Student: The target is Prp, a ribosomal processing cysteine protease from Erysipelotrichaceae, possibly just one domain of it: MIYVYLNQKDRQIGSVKITGHADSTTETLDLVCAEVSAVSVGILNAIDTLCEGSCLIQMESGFVSIEVQSNSDTLQIILKTLVIQLETIINTNKKYIKMIRREV

The starting binder is a nanobody, numbered sequentially along its chain: QVQLVESGGGLVQAGGSLRLSCAASERNLAAYTFGWFRQAPGKEREFVAAIRWSSGRTDYADSVKGRFTISRDNNKNTISLQMNSLKPEDTAVYYCAAVLFASSMRPESYYKHWGQGTQVTVSS

The predicted pose of the binder on its target:
Amino acid sequence: MIYVYLNQKDRQIGSVKITGHADSTTETLDLVCAEVSAVSVGILNAIDTLCEGSCLIQMESGFVSIEVQSNSDTLQIILKTLVIQLETIINTNKKYIKMIRREV
Amino acid sequence: QVQLVESGGGLVQAGGSLRLSCAASERNLAAYTFGWFRQAPGKEREFVAAIRWSSGRTDYADSVKGRFTISRDNNKNTISLQMNSLKPEDTAVYYCAAVLFASSMRPESYYKHWGQGTQVTVSS
Repeated sequence: MIYVYLNQKDRQIGSVKITGHADSTTETLDLVCAEVSAVSVGILNAIDTLCEGSCLIQMESGFVSIEVQSNSDTLQIILKTLVIQLETIINTNKKYIKMIRREV
Repeated sequence: QVQLVESGGGLVQAGGSLRLSCAASERNLAAYTFGWFRQAPGKEREFVAAIRWSSGRTDYADSVKGRFTISRDNNKNTISLQMNSLKPEDTAVYYCAAVLFASSMRPESYYKHWGQGTQVTVSS
């Protein structure tokens, strides 16, 4: 099971954590893990290129953590894009991936 | 686990050039950042250069900007460091290192995987 943990306040994303996308046990879960990994790496590159130094980023196999340190409108667009891409994957893969939202 | 093997070290005269290579053993390098670090005798290991594998974005220590170029070869899964206009101060053991995405490319403490090192000696 892949989990996406989203912390936000007043529609501003404060952090995104993604877990479990390296623990594949079936071909279908393999595909969902690959989709999540590709989206995650792409967004990390976008943050690094367009909003350098804005986030504390940690990445390990099957784990990504993005914590906002210096917020901006550009960063929020990138993070909201990530959330939309993950929701797109979730909508057709509800058995394998779940989003957990917290208002902080 | 990514494994790293450096090559290309040696003895060179000041003003000369040398190309280091780092072979990375991993199926998918897209999420990796690769760095070159160096350690001179009696000194702490220091950052030289780094590259994000997938984007190609680079960073360089001020002391090597304009003289050193880091690059990657997608076909060979290698990272290279072209070192031009070498100085005696560049004498050190050079290490290839790797980490999955992190906030910065410079801190050596972020790098989880290290090669064994290759000696570069620049004579005056």

Where does it sit?

Tutor: Against a target helix carrying V41, L44, N45 and D48, and a strand running from C55 to E60. Every structure and binding effect here is computed, not measured.

Student: In the binder's CDR3, L100 touches target M59 and E60, while F101 touches L44, N45 and M59 and pairs backbones with M59. Do L100→V and F101→M make a stronger predicted partner?

Tutor: No, a far weaker one. With no reliable pose, contacts cannot explain why. The start remains our working design.

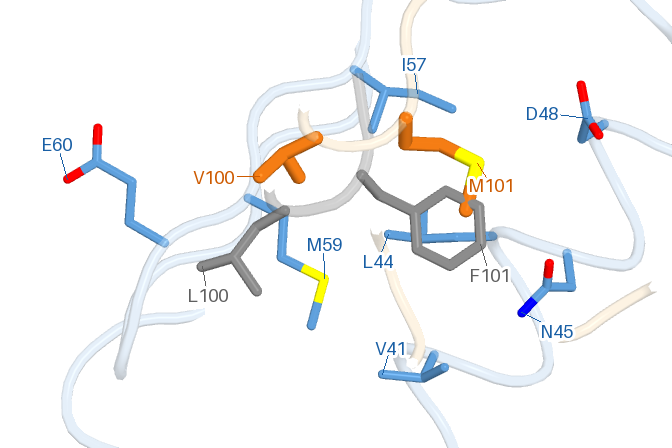
L100→V and F101→M near target L44, N45, M59 and E60, with old side chains gray, new ones orange and target residues blue. Each close-up shows one of several predicted models, with close polar atoms joined by dashes; the text counts only contacts that most of the models share.

Student: CDR2's S54 hydrogen-bonds to target N45. Does S54→F with L100→M and F101→M improve predicted binding?

Tutor: Yes, and all three carry forward. F54 rests on N45, and binder A30 gains a backbone hydrogen bond there. M100 keeps leucine's contacts, while M101 keeps L44, N45 and the backbone pairing. Flexible methionines may fit well, but no substitution can take sole credit.

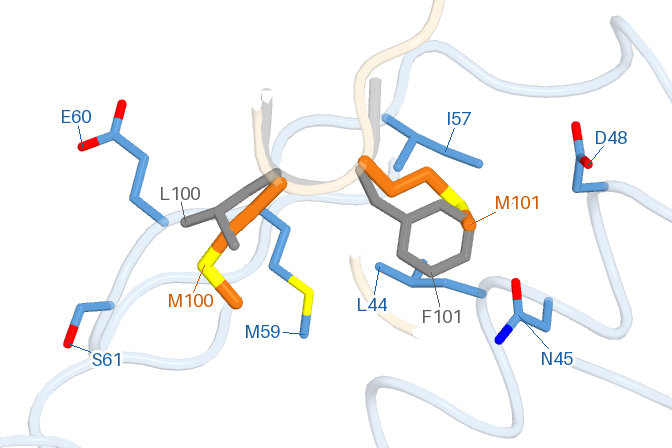
L100→M and F101→M near target L44, N45, M59 and E60.

Student: Both F54 and M101 touch target N45. Is F54→Q with M101→Y an improvement or a regression?

Tutor: A large predicted regression. Q54 still touches N45 and Y101 adds a hydrogen bond to it, but binder A30 loses its own, and S103 leaves target L56. Tyrosine's bulk may shift the loops.

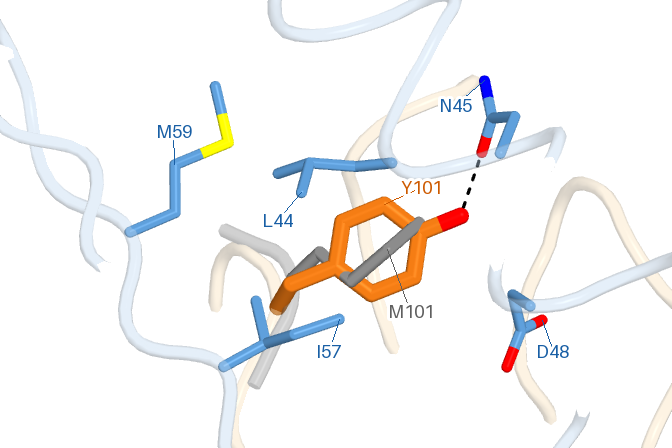
M101→Y near target L44, N45 and M59.

Student: CDR1's A31 touches target V41, and M100 and M101 lie over the strand and helix. Do A31→D, M100→K and M101→F give a stronger partner?

Tutor: A weaker one, as modelled. D31 adds contact with target M59, but K100 loses E60 and F101 loses the backbone pairing. The new charges may also suit these greasy surroundings poorly.

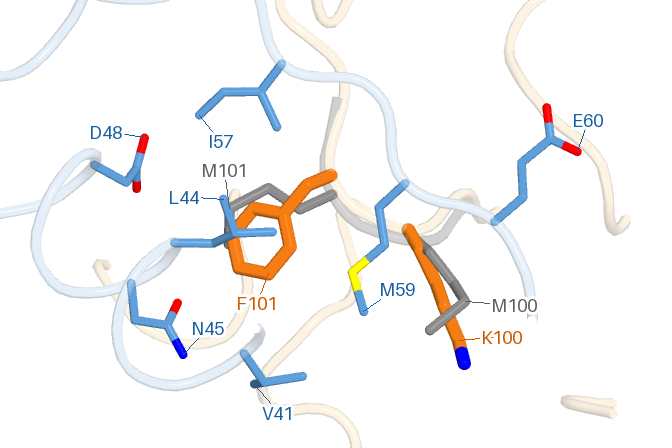
M100→K and M101→F near target L44, M59 and E60.

Student: Binder A102 only grazes target I57. Does A102→R improve binding?

Tutor: Yes, predicted binding improves, and R102 joins the working design. It lies along target Q58 and forms a salt bridge with E60, so length and positive charge probably both help.

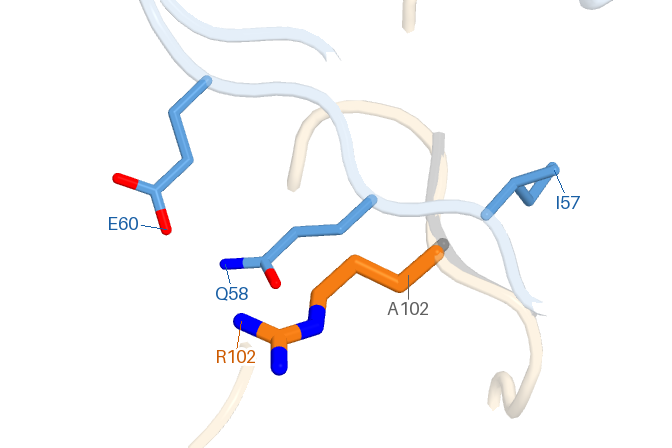
A102→R near target I57, Q58 and E60.

Student: Binder S55 hydrogen-bonds to target D48. S103 touches target L56 and hydrogen-bonds to the backbone of C55 and I57. Which way does the mutant with S55→G and S103→G go?

Tutor: It is predicted to regress sharply, with no trustworthy pose. Losing both hydroxyls and loosening both loops could be responsible.

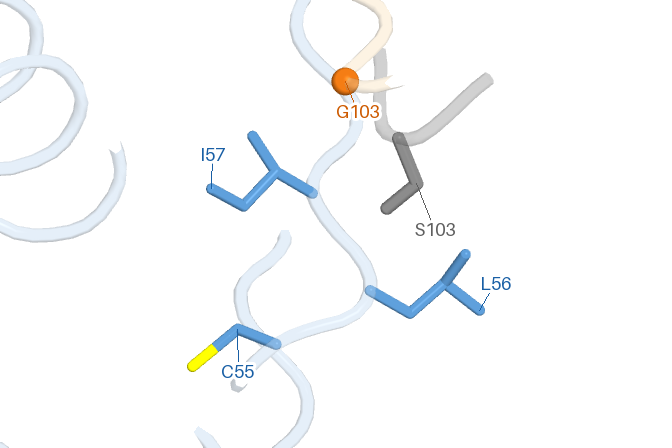
S103→G near target C55, L56 and I57.

Student: Does S103→R alone, at that strand contact, make a stronger partner?

Tutor: No, a weaker one in the prediction. R103 keeps target L56 and the backbone pairing with I57, but loses the other hydrogen bonds. Those likely depend on serine's small hydroxyl reaching the strand's edge.

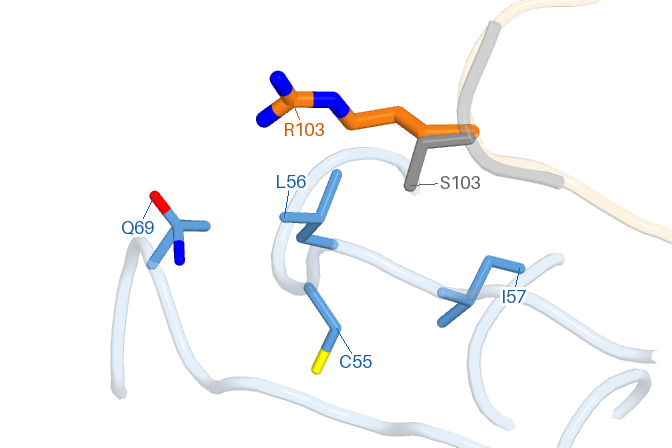
S103→R near target C55, L56, I57 and Q69.

Student: With A31 on target V41 and S103 on the strand, does A31→L plus S103→W improve binding?

Tutor: Predicted binding declines greatly. L31 adds target M59, but W103 loses the same bonds arginine did. Extra bulk apparently cannot replace them, though either substitution may contribute.

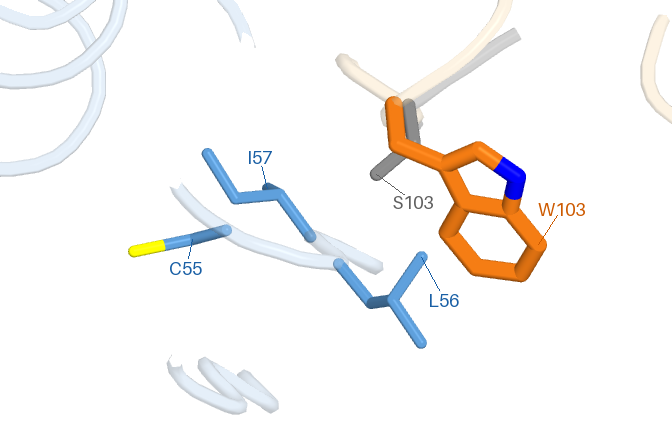
S103→W near target C55, L56 and I57.

Student: Binder R52 forms a salt bridge with target D48, as R102 does with E60. Is R52→M with R102→Y an improvement or a regression?

Tutor: A large computed regression. M52 still touches D48, and Y102 touches Q58 and hydrogen-bonds to E60. Both salt bridges vanish, suggesting neutral contacts serve these acids less well.

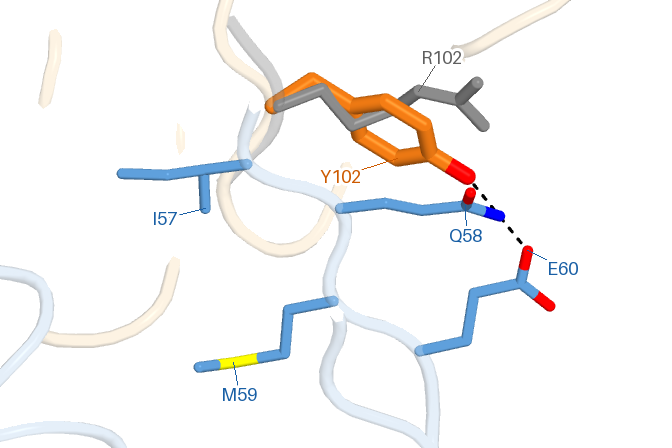
R102→Y near target Q58 and E60.

Student: Do R52→K and S103→G, at target D48 and the strand, give a stronger partner?

Tutor: The model gives a weaker one. K52 retains the salt bridge, but G103 scarcely reaches target I57, and binder S55 loses its bond to D48. Keeping the charge seems insufficient when hydrogen bonds go.

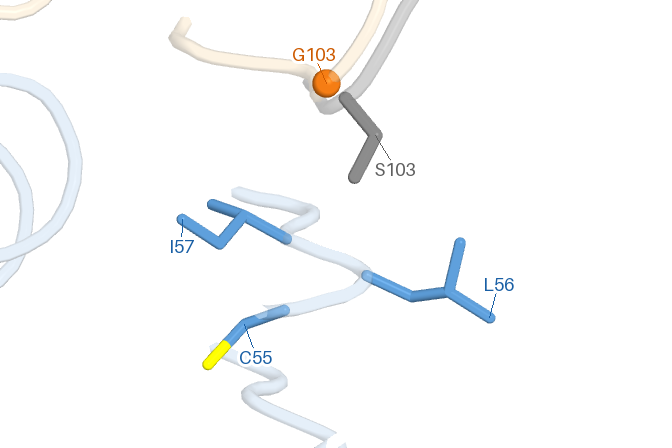
S103→G beside the target strand at C55, L56 and I57.

Student: What about the two hydrogen-bonding serines, with S55→R and S103→G? Does binding improve?

Tutor: It is expected to decline. R55 merely brushes target T49 instead of pairing with D48, and G103 again loses the strand bonds. A nearby opposite charge need not yield a salt bridge.

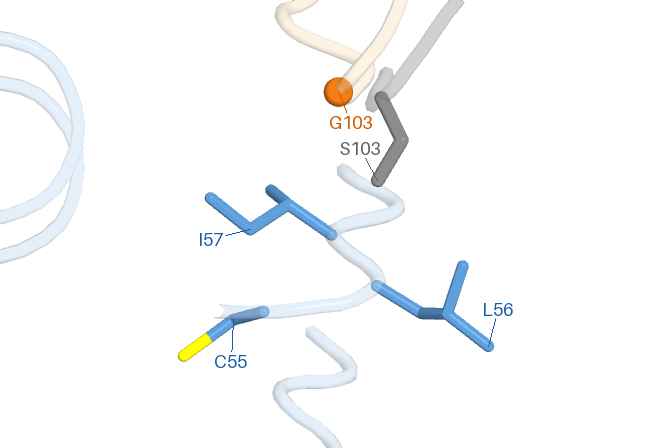
S103→G with target C55, L56 and I57.

Student: R102 touches target Q58 and E60. Is R102→F an improvement or a regression?

Tutor: A predicted regression. F102 keeps Q58 but cannot pair with E60, the likely cost. Binder R52 also packs less against D48.

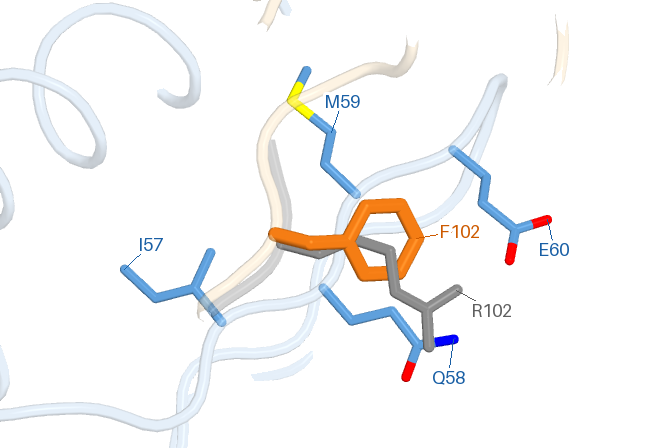
R102→F near target Q58 and E60.

Student: M101 lies on target L44 and N45. Does M101→F alone make a stronger partner?

Tutor: No, it is predicted to be weaker. F101 keeps the backbone pairing and adds target D48 and I57, while binder R52 loses packing on D48. The rigid ring may crowd a spot that methionine adapts to.

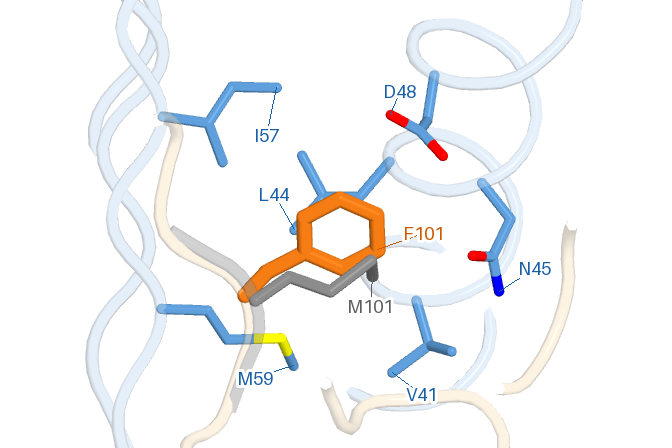
M101→F near target L44, N45, D48 and I57.

Student: Back at target Q58 and E60, does R102→L improve binding?

Tutor: Modelled binding declines. Like phenylalanine, leucine keeps Q58 without the salt bridge, again suggesting that charge matters.

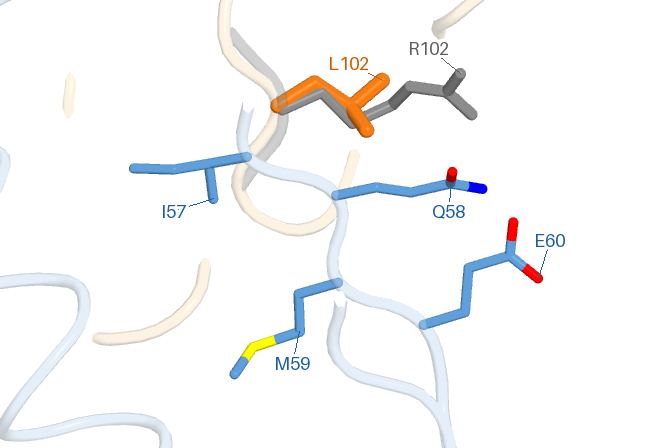
R102→L near target Q58 and E60.

Student: R52 and R102 pair with target acids, and S103 with the strand. How does the mutant with R52→I, R102→Y and S103→D fare?

Tutor: It is a severe predicted regression, without a dependable pose. Plausibly, removing two positive charges and adding a negative one suits this acidic site badly.

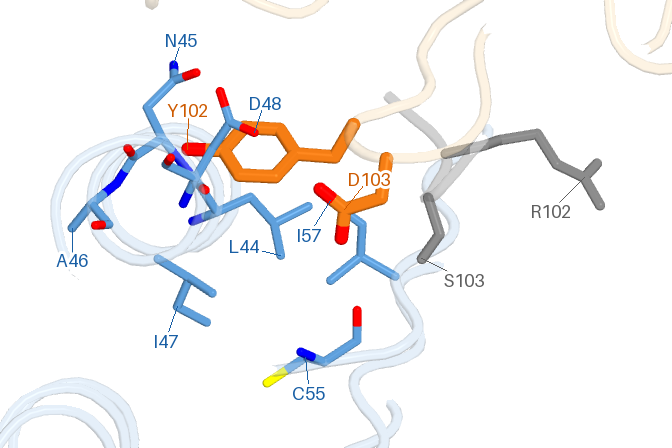
R102→Y and S103→D laid onto the earlier design's pose, near target D48, C55 and I57.

Student: Does R102→G, removing the side chain on target Q58 and E60, give a stronger partner?

Tutor: A weaker one, by prediction. G102 hardly contacts target I57 or Q58, and probably lacks both the reach and the charge that helped.

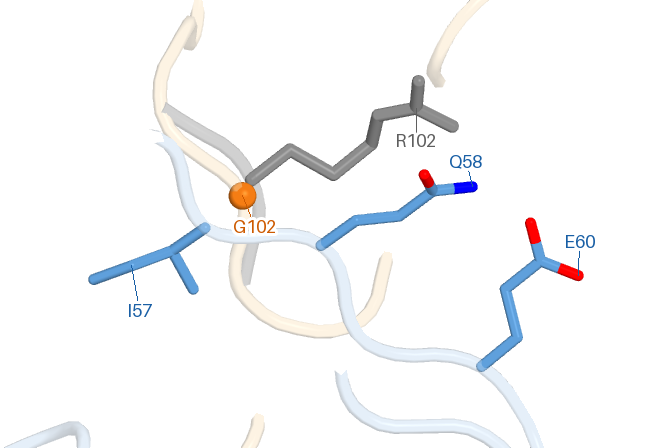
R102→G near target I57, Q58 and E60.

Student: Binder F54 rests on target N45, and R57 forms salt bridges with target D48 and E52. Does F54→L with R57→I improve binding?

Tutor: Yes, predicted binding improves, and both are kept. L54 stays on N45, binder I57 packs against D48 and E52, and S55 adds packing on D48. Closer fit may outweigh the lost salt bridges, though the two effects cannot be separated.

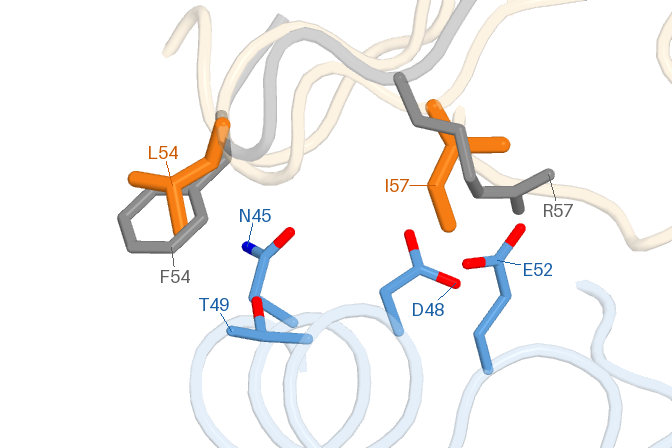
F54→L and R57→I near target N45, D48, T49 and E52.

Student: Which design comes out best overall?

Tutor: That last mutant, predicted to bind far better than the start, with a confidently modelled interface. It carries S54→L, R57→I, L100→M, F101→M and A102→R: QVQLVESGGGLVQAGGSLRLSCAASERNLAAYTFGWFRQAPGKEREFVAAIRWLSGITDYADSVKGRFTISRDNNKNTISLQMNSLKPEDTAVYYCAAVMMRSSMRPESYYKHWGQGTQVTVSS

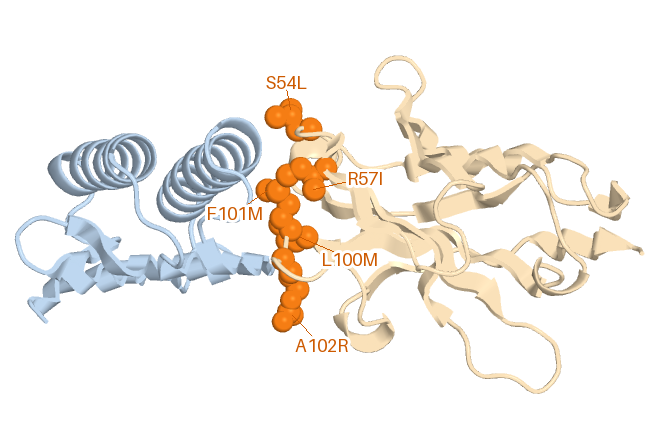
The whole final complex, with the target pale blue, the binder pale orange and side chains that differ from the start as orange spheres.

Student: So what does this target want?

Tutor: Along the strand, the predictions favor CDR3 backbone pairing with target I57 and M59, and serine at binder 103 for additional hydrogen bonds. They prefer methionine to phenylalanine at 101, against target L44 and N45. Arginine does best at 102, although the final model shows only its packing on Q58, without the E60 salt bridge.

On the helix, they favor keeping binder R52 and S55 on target D48, with leucine at 54 and isoleucine at 57. Methionine at 100 and alanine at 31 also remain. Evidence for these positions comes only from combined substitutions.

They disfavor rings at 101, uncharged residues at 102, and bulk or glycine at 103, even when a mutant gains contacts elsewhere.